Biochemist: The starting design is an antibody Fv against a response regulator from Pedobacter.

The target sequence: MKRTRAIVVDDDKLVLFIHKIMIEDCRPVWDTDYFPDGQSALDYINAQASKEINFIIFLDISMPGLNGWEMLDELEKNPFYNQMFVVLVTAFNSAEDKIKSARYKQVKAHIAKPFKTNDFNLLKSNESLAPFFENSVSTENIS

The starting heavy (HC) and light (LC) variable domains: VH: QVQLVQSGAEVKKPGASVKVSCKASGYTAKYNIDHWVRQAPGQGLEWMGYIFASFSYKKYNEKFRGKATMTSDTSASTAYMELSSLRSDDTAVYYCARNASGGLTMAYWGQGTTVTVSS VL: DIVMTQSPSTLSASVGDRVTITCKASQDISDYLAWYQQKPGKAPKLLISDATSLQSGVPSRFSGSGSGTEFTLTISSLQPDDFATYFCQQYNNPPATFGQGTKLEIK

Co-folded model of the target and the binder:
């Protein structure tokens, strides 16, 4: 049975902080890590990735340095990329972002930035992401 | 030039309510956090709660839940805090404060609103 | 709730002195720590955010250090304008608690 980990990547410190508070309120059972930039998130994911871990990754597109598109390119190089489930944090109604994201099999959903607690209910109904919202194994944090 | 201007001092009797306003001007950050802080006479600072209006999220210090109600009118750039069922120990200066762009802390402060509760 | 404990409660010093004020958190707050200055009858003024980041317009004689549970505010050469009460605040977890304050008195 594969473990699950959540990753939140956003260069805006205020947005990271509010997402942290919201996830702690709404999903206290998630094993979640927060990163202020794409490179630090990528380094962590690459160090932790294994056949035993599924990642749900909330990824901001517009970041300085390694942006969200570049991060998706790097994630595709990981041998476990099929276990990386990306939720893009994008501008609502951006047709060009949706077209571009279609090239990336890891991308499972889009959420308008800033995301809100109700957005977790929307993700729960997504077939590809539903397992992250279910308690398939009742275990404590596994490091 | 960021300014937070609060409503004027209030003198109230026990049992009354008061609503303090905090109007922001010159603020351009993409997201804002509105904080409320209390300071009783001769005492330290107490954090009462905050609103993240853009995220439809607010959090109260449990000490003030049921006493204080925080609201925001983003179109008027104005935050509000209402105190209900006032008691003499609610006598204090009430501050609003707001974050700077990209920051989490109270970079900008209102001048304070003195609320005096006496019979 | 995270308890923030400042020391000392009152500090007397002379102009030109180097002074330090310590703030201890009851649990790990990473670098989510701010320092404020408050003069009598005035609103608090932010000095330092994120434990070490000096706010724009604050004199460089102020500095912050620490992470985790222990933090320090340092004034390298005390000036007459620095007479005030100083507060630390954690903002890692709500409620975003303040320390009890340190009153700095200039001899």
């Amino acid at each position: 049975m594969k473990r699950t980990r959540a990753i939140v990547v956003d260069d805006d410190k205020l947005v990271l902080f509010i997402h942290k508070i919201m996830i702690e309120d709404c999903r206290p059972v998630w094993d979640t890590d927060y990163f202020p930039d794409g490179q630090s998130a990528l380094d962590y994911i690459n160090a932790q990735a294994s056949k035993e871990i599924n990642f749900i990754i909330f990824l901001d597109i517009s970041m300085p340095g390694l942006n969200g598109w570049e991060m998706l390119d790097e994630l595709e190089k990981n041998p476990f990329y099929n276990q990386m489930f990306v939720v893009l944090v994008t501008a609502f109604n951006s047709a060009e972002d949706k077209i571009k994201s279609a090239r990336y099999k890891q991308v499972k959903a889009h959420i308008a930035k800033p995301f809100k607690t109700n957005d977790f209910n929307l993700l729960k109904s997504n077939e590809s992401l539903a397992p992250f919202f279910e308690n398939s194994v009742s275990t404590e944090n596994i490091s | 030039q960021v300014q937070l201007v609060q409503s004027g001092a209030e003198v109230k009797k026990p049992g009354a309510s008061v609503k303090v306003s905090c109007k922001a001007s010159g603020y351009t950050a993409k997201y804002n956090i509105d904080h409320w802080v209390r300071q009783a006479p001769g005492q330290g600072l107490e954090w009462m709660g905050y609103i993240f209006a853009s995220f439809s999220y607010k959090k109260y210090n449990e000490k003030f839940r049921g006493k204080a109600t925080m609201t925001s009118d983003t179109s008027a750039s104005t935050a509000y805090m209402e105190l209900s069922s006032l008691r003499s120990d609610d006598t204090a200066v009430y501050y609003c404060a707001r974050n700077a762009s990209g920051g989490l802390t109270m970079a900008y402060w209102g001048q304070g609103t003195t609320v005096t509760v006496s019979s | 709730d995270i308890v923030m404990t400042q020391s000392p409660s009152t500090l007397s010093a002379s102009v030109g002195d180097r002074v330090t004020i310590t703030c201890k958190a009851s649990q790990d707050i990473s670098d989510y720590l701010a320092w404020y200055q408050q003069k009598p009858g005035k609103a608090p003024k932010l000095l330092i955010s994120d434990a070490t980041s000096l706010q724009s317009g604050v004199p460089s004689r102020f500095s912050g250090s620490g992470s985790g549970t222990e933090f320090t505010l340092t004034i390298s050469s005390l000036q007459p304008d620095d007479f005030a009460t100083y507060f630390c605040q954690q903002y890692n977890n709500p409620p975003a608690t303040f320390g009890q304050g340190t009153k700095l008195e200039i001899k």

How does the antibody sit?

Structural biologist: Every structure and outcome here comes from computation rather than measurement. Numbering is sequential along each chain, and residues without HC or LC belong to the target.

The HC covers a largely helical, hydrophobic patch. HC Tyr31 lies against the target's Leu14, Val15 and Pro114, HC Phe52 against Phe17 and Ile18, and HC Phe55 against Ile18, Met22 and Pro114. HC Leu104 meets Lys13, Leu14 and Phe17. Among the polar contacts, HC Tyr57 hydrogen-bonds to Asp25, and LC Asp50 forms a salt bridge with Lys13.

Biochemist: With leucine in place of HC Tyr31, how does the mutant compare with the start?

Structural biologist: It is predicted to bind worse. The CDR-H1 tyrosine spans the target's Leu14, Val15 and Pro114, and leucine may be too short to do likewise. The mutant has no reliable pose, so that is an inference.

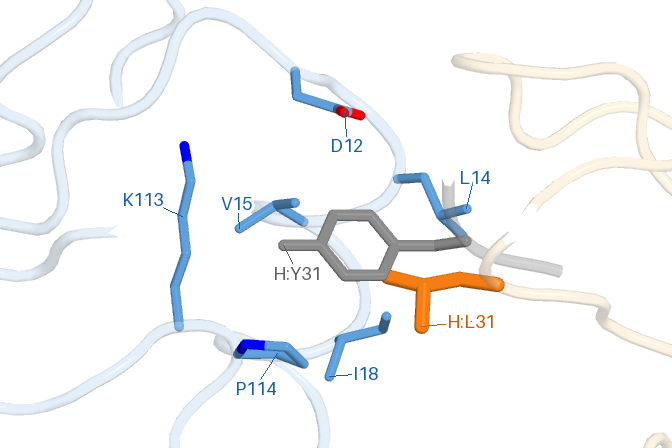
Leucine (orange) in place of HC Tyr31 (gray), with target residues including Leu14, Val15 and Pro114 in blue. The close-ups each come from a single predicted structure, whose polar contacts are dashed; only those that persist from model to model count as bonds in the text.

Biochemist: What happens to affinity with tyrosine in place of LC Ser30?

Structural biologist: Predicted affinity falls. This CDR-L1 serine has no consistent target contact and the mutant's placement is uncertain, so the contacts offer no explanation.

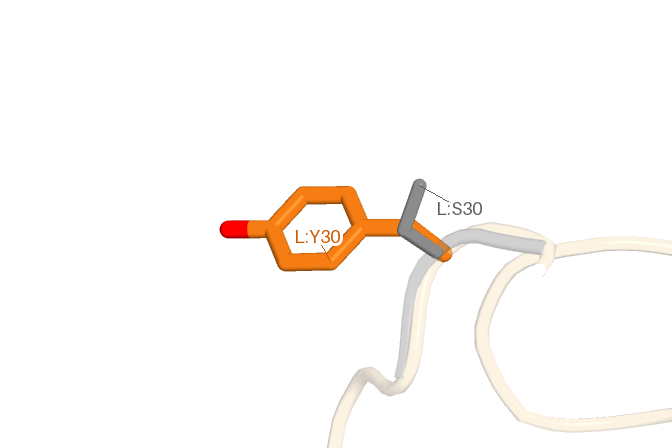
Tyrosine in place of LC Ser30, laid onto the earlier pose, with no target residue close enough to draw.

Biochemist: Suppose someone put leucine in place of HC Phe55. Would that be an upgrade?

Structural biologist: No, a predicted downgrade. The CDR-H2 ring rests on the target's Ile18, Met22 and Pro114. Leucine's contacts are unresolved, but although hydrophobic, it probably covers less of that surface.

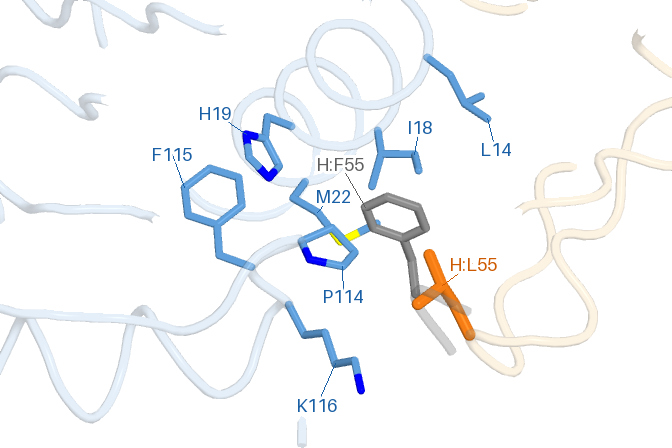
Leucine in place of HC Phe55, with the target's Ile18, Met22 and Pro114.

Biochemist: Say we engineered glutamate in place of HC Leu104. Gain, loss, or no real change?

Structural biologist: A large predicted loss. This CDR-H3 leucine nestles against the target's Lys13, Leu14 and Phe17. No dependable pose emerges for glutamate, but burying a charge beside two hydrophobic residues plausibly costs more than the lysine could repay.

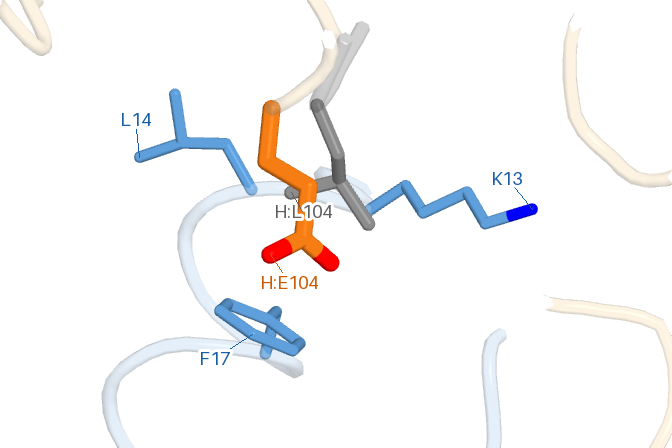
Glutamate in place of HC Leu104, laid onto the earlier pose beside the target's Lys13, Leu14 and Phe17.

Biochemist: With threonine in place of HC Ser54, how does the mutant compare with the best design so far?

Structural biologist: It is expected to bind worse. The serine, in CDR-H2, only grazes the target's Pro114 and Lys116. Without a trustworthy mutant structure, the cost of an extra methyl group goes unexplained.

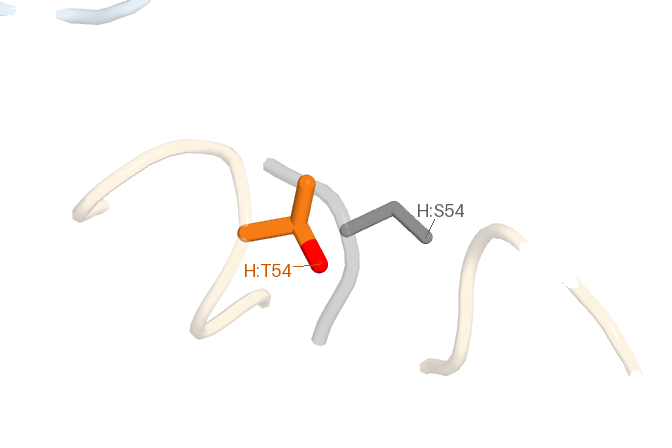
Threonine in place of HC Ser54, with no target residue near enough to draw.

Biochemist: What does aspartate in place of HC Gly102 do to affinity?

Structural biologist: Computed affinity falls. The glycine makes no lasting target contact, and the mutant cannot be placed with confidence. CDR-H3 may need glycine's backbone freedom, though the contacts cannot show that.

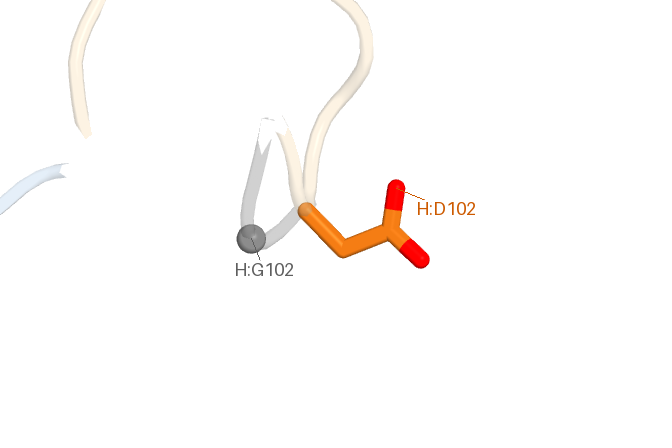
Aspartate in place of HC Gly102, with no target residue within drawing range.

Biochemist: Would aspartate in place of HC Asn99 be an upgrade?

Structural biologist: No, a steep predicted downgrade. This CDR-H3 asparagine merely brushes the target's Leu14, and the mutant's pose is unclear. Since the two side chains are similar in shape, I suspect the new charge is poorly tolerated near the hydrophobic patch.

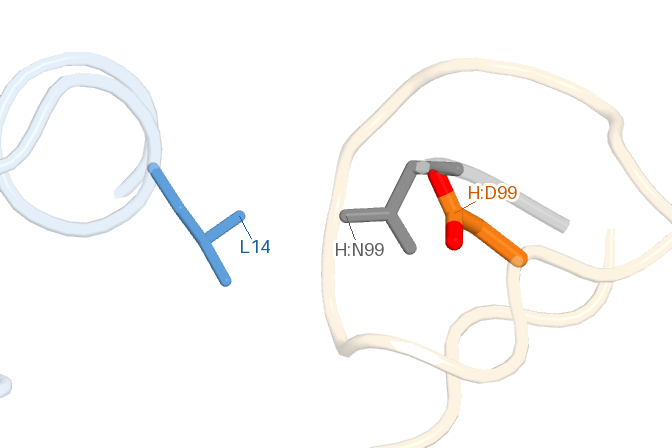
Aspartate in place of HC Asn99, with the target's Leu14.

Biochemist: Say we put isoleucine in place of LC Asp31. Gain, loss, or neither?

Structural biologist: A predicted loss. The CDR-L1 aspartate is just within reach of the target's Lys13. Removing its charge may weaken an attraction to that lysine, although where isoleucine sits is uncertain.

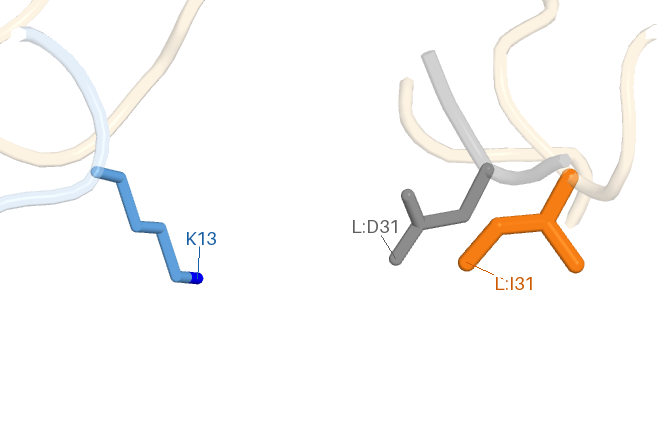
Isoleucine in place of LC Asp31, with the target's Lys13.

Biochemist: How does the binder compare once it has isoleucine in place of HC Phe52?

Structural biologist: Its modelled binding is worse. The CDR-H2 phenylalanine lies against the target's Phe17 and Ile18. The mutant has no convincing pose, but a branched side chain may be a poor substitute for that flat aromatic face.

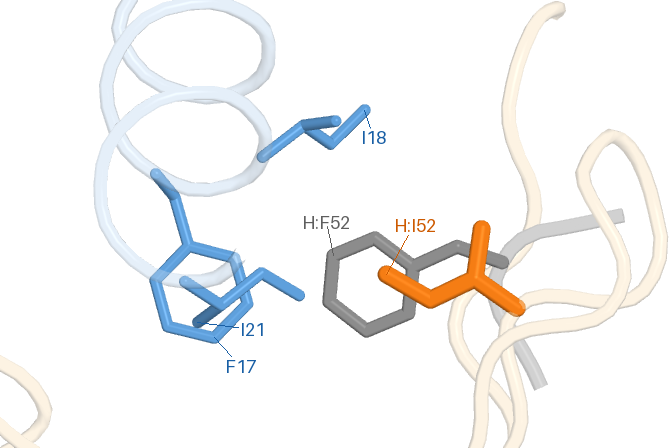
Isoleucine in place of HC Phe52, with the target's Phe17, Ile18 and Ile21.

Biochemist: What happens to affinity with glycine in place of HC Tyr31?

Structural biologist: It is predicted to fall, so the start remains the best design so far. The new pose is doubtful, but glycine has no side chain to offer the target's Leu14, Val15 and Pro114. Together with the leucine mutant, this suggests the large ring matters.

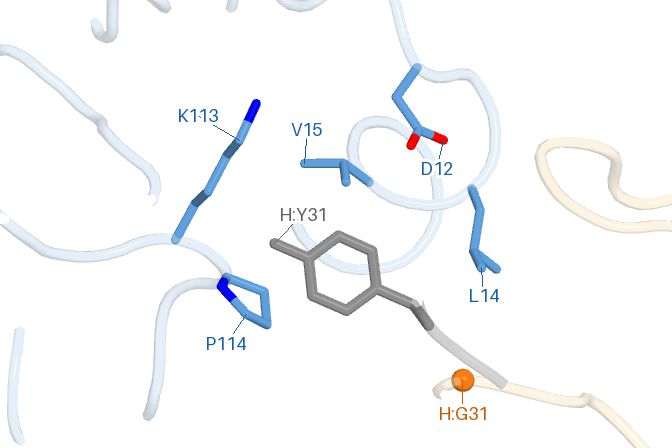
Glycine in place of HC Tyr31, with the target's Leu14, Val15 and Pro114.

Biochemist: Suppose someone put phenylalanine in place of LC Asn92. An upgrade?

Structural biologist: Yes, a predicted upgrade, and it is carried forward. This CDR-L3 position keeps its backbone hydrogen bond to the target's Lys20 and now also packs against that residue, whose long hydrocarbon stem may suit a ring. Changes elsewhere could contribute: LC Asn93 gains a hydrogen bond to Lys20 and HC Arg65 a salt bridge with Glu140, while LC Pro94 leaves Ile21.

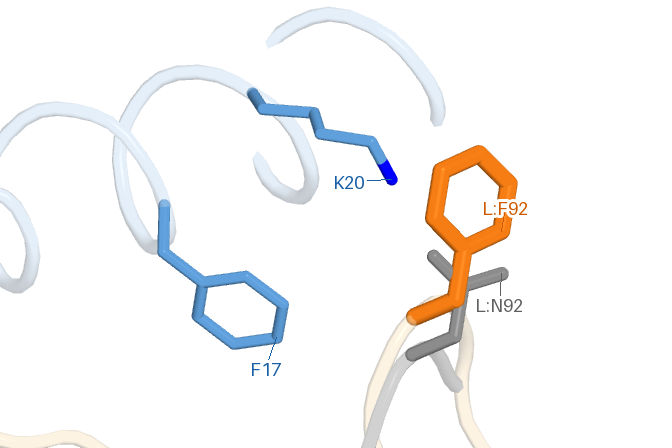
Phenylalanine in place of LC Asn92, with the target's Phe17 and Lys20.

Biochemist: Say we gave that design tryptophan in place of HC Leu104. Gain, loss, or no real change?

Structural biologist: A large computed loss. Leucine fits against the target's Lys13, Leu14 and Phe17, whereas tryptophan yields no credible pose and may be too bulky. Considering glutamate too, the site seems to prefer a medium-sized nonpolar residue.

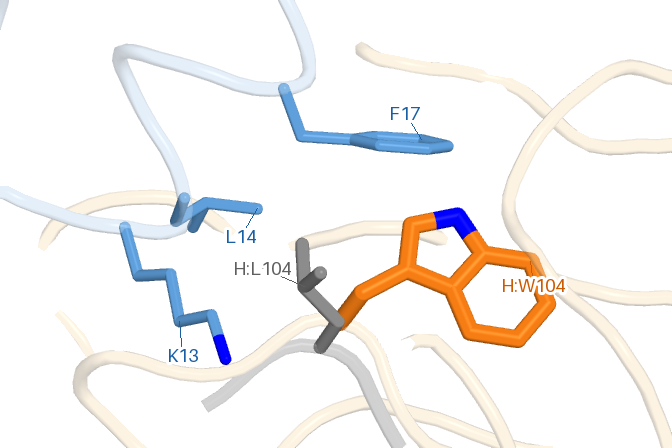
Tryptophan in place of HC Leu104, with the target's Lys13, Leu14 and Phe17.

Biochemist: With phenylalanine in place of HC Tyr57, how does the mutant compare with the best design so far?

Structural biologist: It is predicted to bind worse. In the current design, this CDR-H2 tyrosine touches the target's Ile18, Ile21, Met22 and Asp25, hydrogen-bonding to the last. Phenylalanine keeps only the packing with Ile21 and Asp25. The hydroxyl probably both supplies a bond and positions the ring.

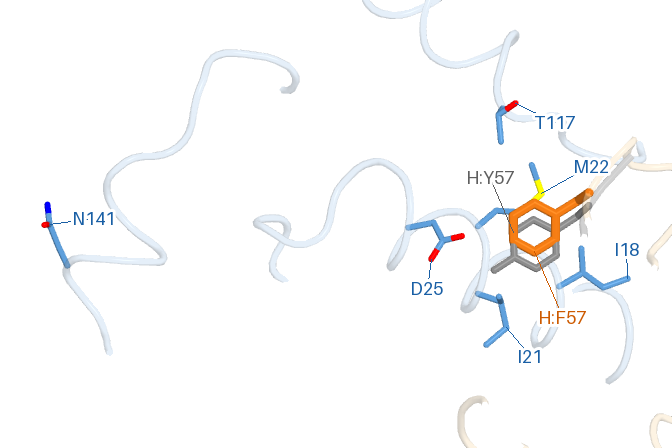
Phenylalanine in place of HC Tyr57, with the target's Ile18, Ile21, Met22 and Asp25.

Biochemist: What happens to affinity with tyrosine in place of LC Asp50?

Structural biologist: Predicted affinity falls sharply, so the aspartate stays. Tyrosine at this CDR-L2 position still touches the target's Lys13, but a neutral ring cannot replace the salt bridge, which likely explains much of the drop. The bridge from HC Arg65 to Glu140 also disappears.

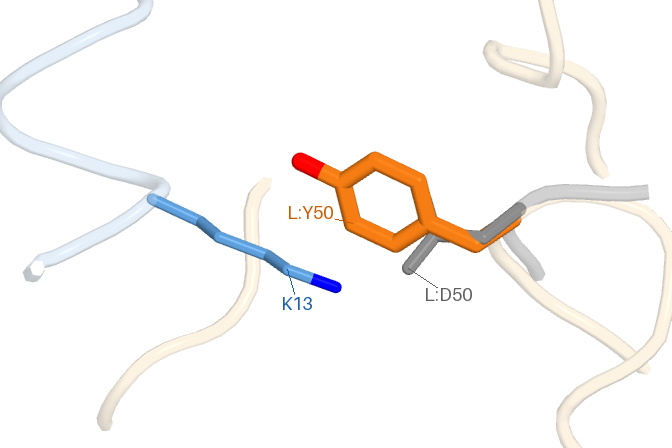
Tyrosine in place of LC Asp50, with the target's Lys13.

Biochemist: Suppose someone put tyrosine in place of LC Ser30 in the best design so far. Would that be an upgrade?

Structural biologist: Yes, a predicted upgrade, and it is kept. Where serine had no regular partner, tyrosine rests on the target's Pro36, and proline rings often pair well with aromatics. The pose also shifts: HC Tyr31 trades Val15 for Ile18, HC Ile33 gains Phe17, HC Tyr57 hydrogen-bonds to Glu24, and HC Phe55 leaves His19 and Pro114. The same mutation fared worse in the starting design, so its benefit appears to depend on LC Phe92.

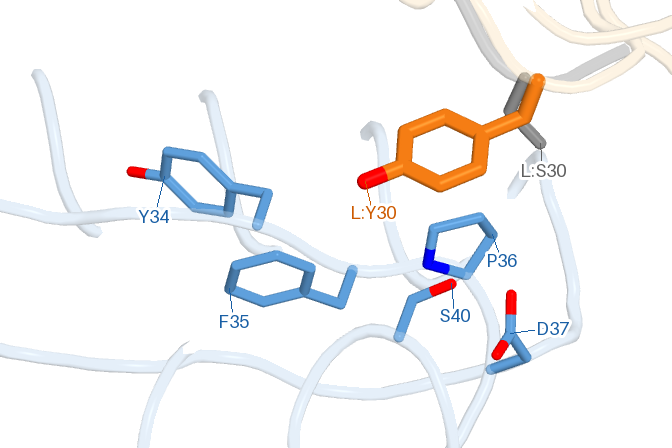
Tyrosine in place of LC Ser30, with the old binder laid onto the new pose near the target's Pro36, Asp37 and Ser40.

Biochemist: Say we engineered aspartate in place of LC Pro94. Gain, loss, or no real change?

Structural biologist: A predicted gain, also kept. The CDR-L3 proline has no stable target contact by now, while aspartate forms a salt bridge with the target's Lys20. That apparently outweighs the like charge of nearby Glu24 and the loss of the hydrogen bonds from LC Phe92 and LC Asn93 to Lys20. New packing of HC Tyr57 against Asp25 and LC Tyr30 against Ser40 may help.

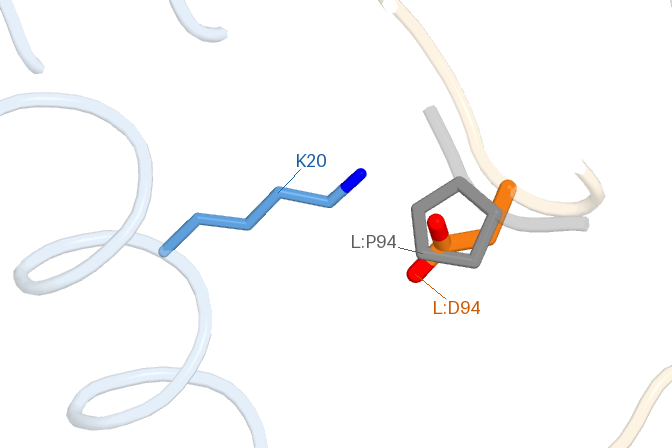
Aspartate in place of LC Pro94, with the target's Lys20.

Biochemist: Which design is best overall?

Structural biologist: The one combining LC Tyr30, LC Phe92 and LC Asp94 with the unchanged HC. It is predicted to bind far better than the start, with moderate confidence in the modelled interface.

Its sequence: VH: QVQLVQSGAEVKKPGASVKVSCKASGYTAKYNIDHWVRQAPGQGLEWMGYIFASFSYKKYNEKFRGKATMTSDTSASTAYMELSSLRSDDTAVYYCARNASGGLTMAYWGQGTTVTVSS VL: DIVMTQSPSTLSASVGDRVTITCKASQDIYDYLAWYQQKPGKAPKLLISDATSLQSGVPSRFSGSGSGTEFTLTISSLQPDDFATYFCQQYFNDPATFGQGTKLEIK

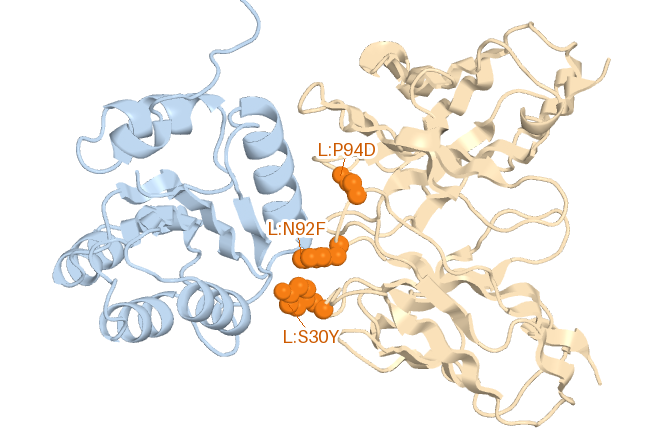
The final complex, with the target pale blue, the binder pale orange and the side chains that differ from the start as orange spheres.

Biochemist: So what does this target want from a binder?

Structural biologist: The predictions favor aromatic cover for the target's Leu14, Phe17, Ile18, Ile21 and Met22, supplied by HC Tyr31, HC Phe52, HC Phe55 and HC Tyr57, whose hydroxyl reaches the patch's acidic edge. Alongside them, HC Leu104 provides a moderately sized hydrophobic side chain.

They also favor carboxylates for the target's lysines: LC Asp31 and LC Asp50 for Lys13, and LC Asp94 for Lys20. Rings suit the target's Pro36, which ends up against LC Tyr30, LC Tyr32 and LC Phe92, though LC Tyr30 helps only in the design already carrying LC Phe92.

They argue against shrinking the HC aromatics, and against threonine in place of HC Ser54 or aspartate in place of HC Gly102. Above all, they disfavor an acid or a bulky ring in place of HC Leu104, an acid in place of HC Asn99, and giving up the salt bridge from LC Asp50 to the target's Lys13.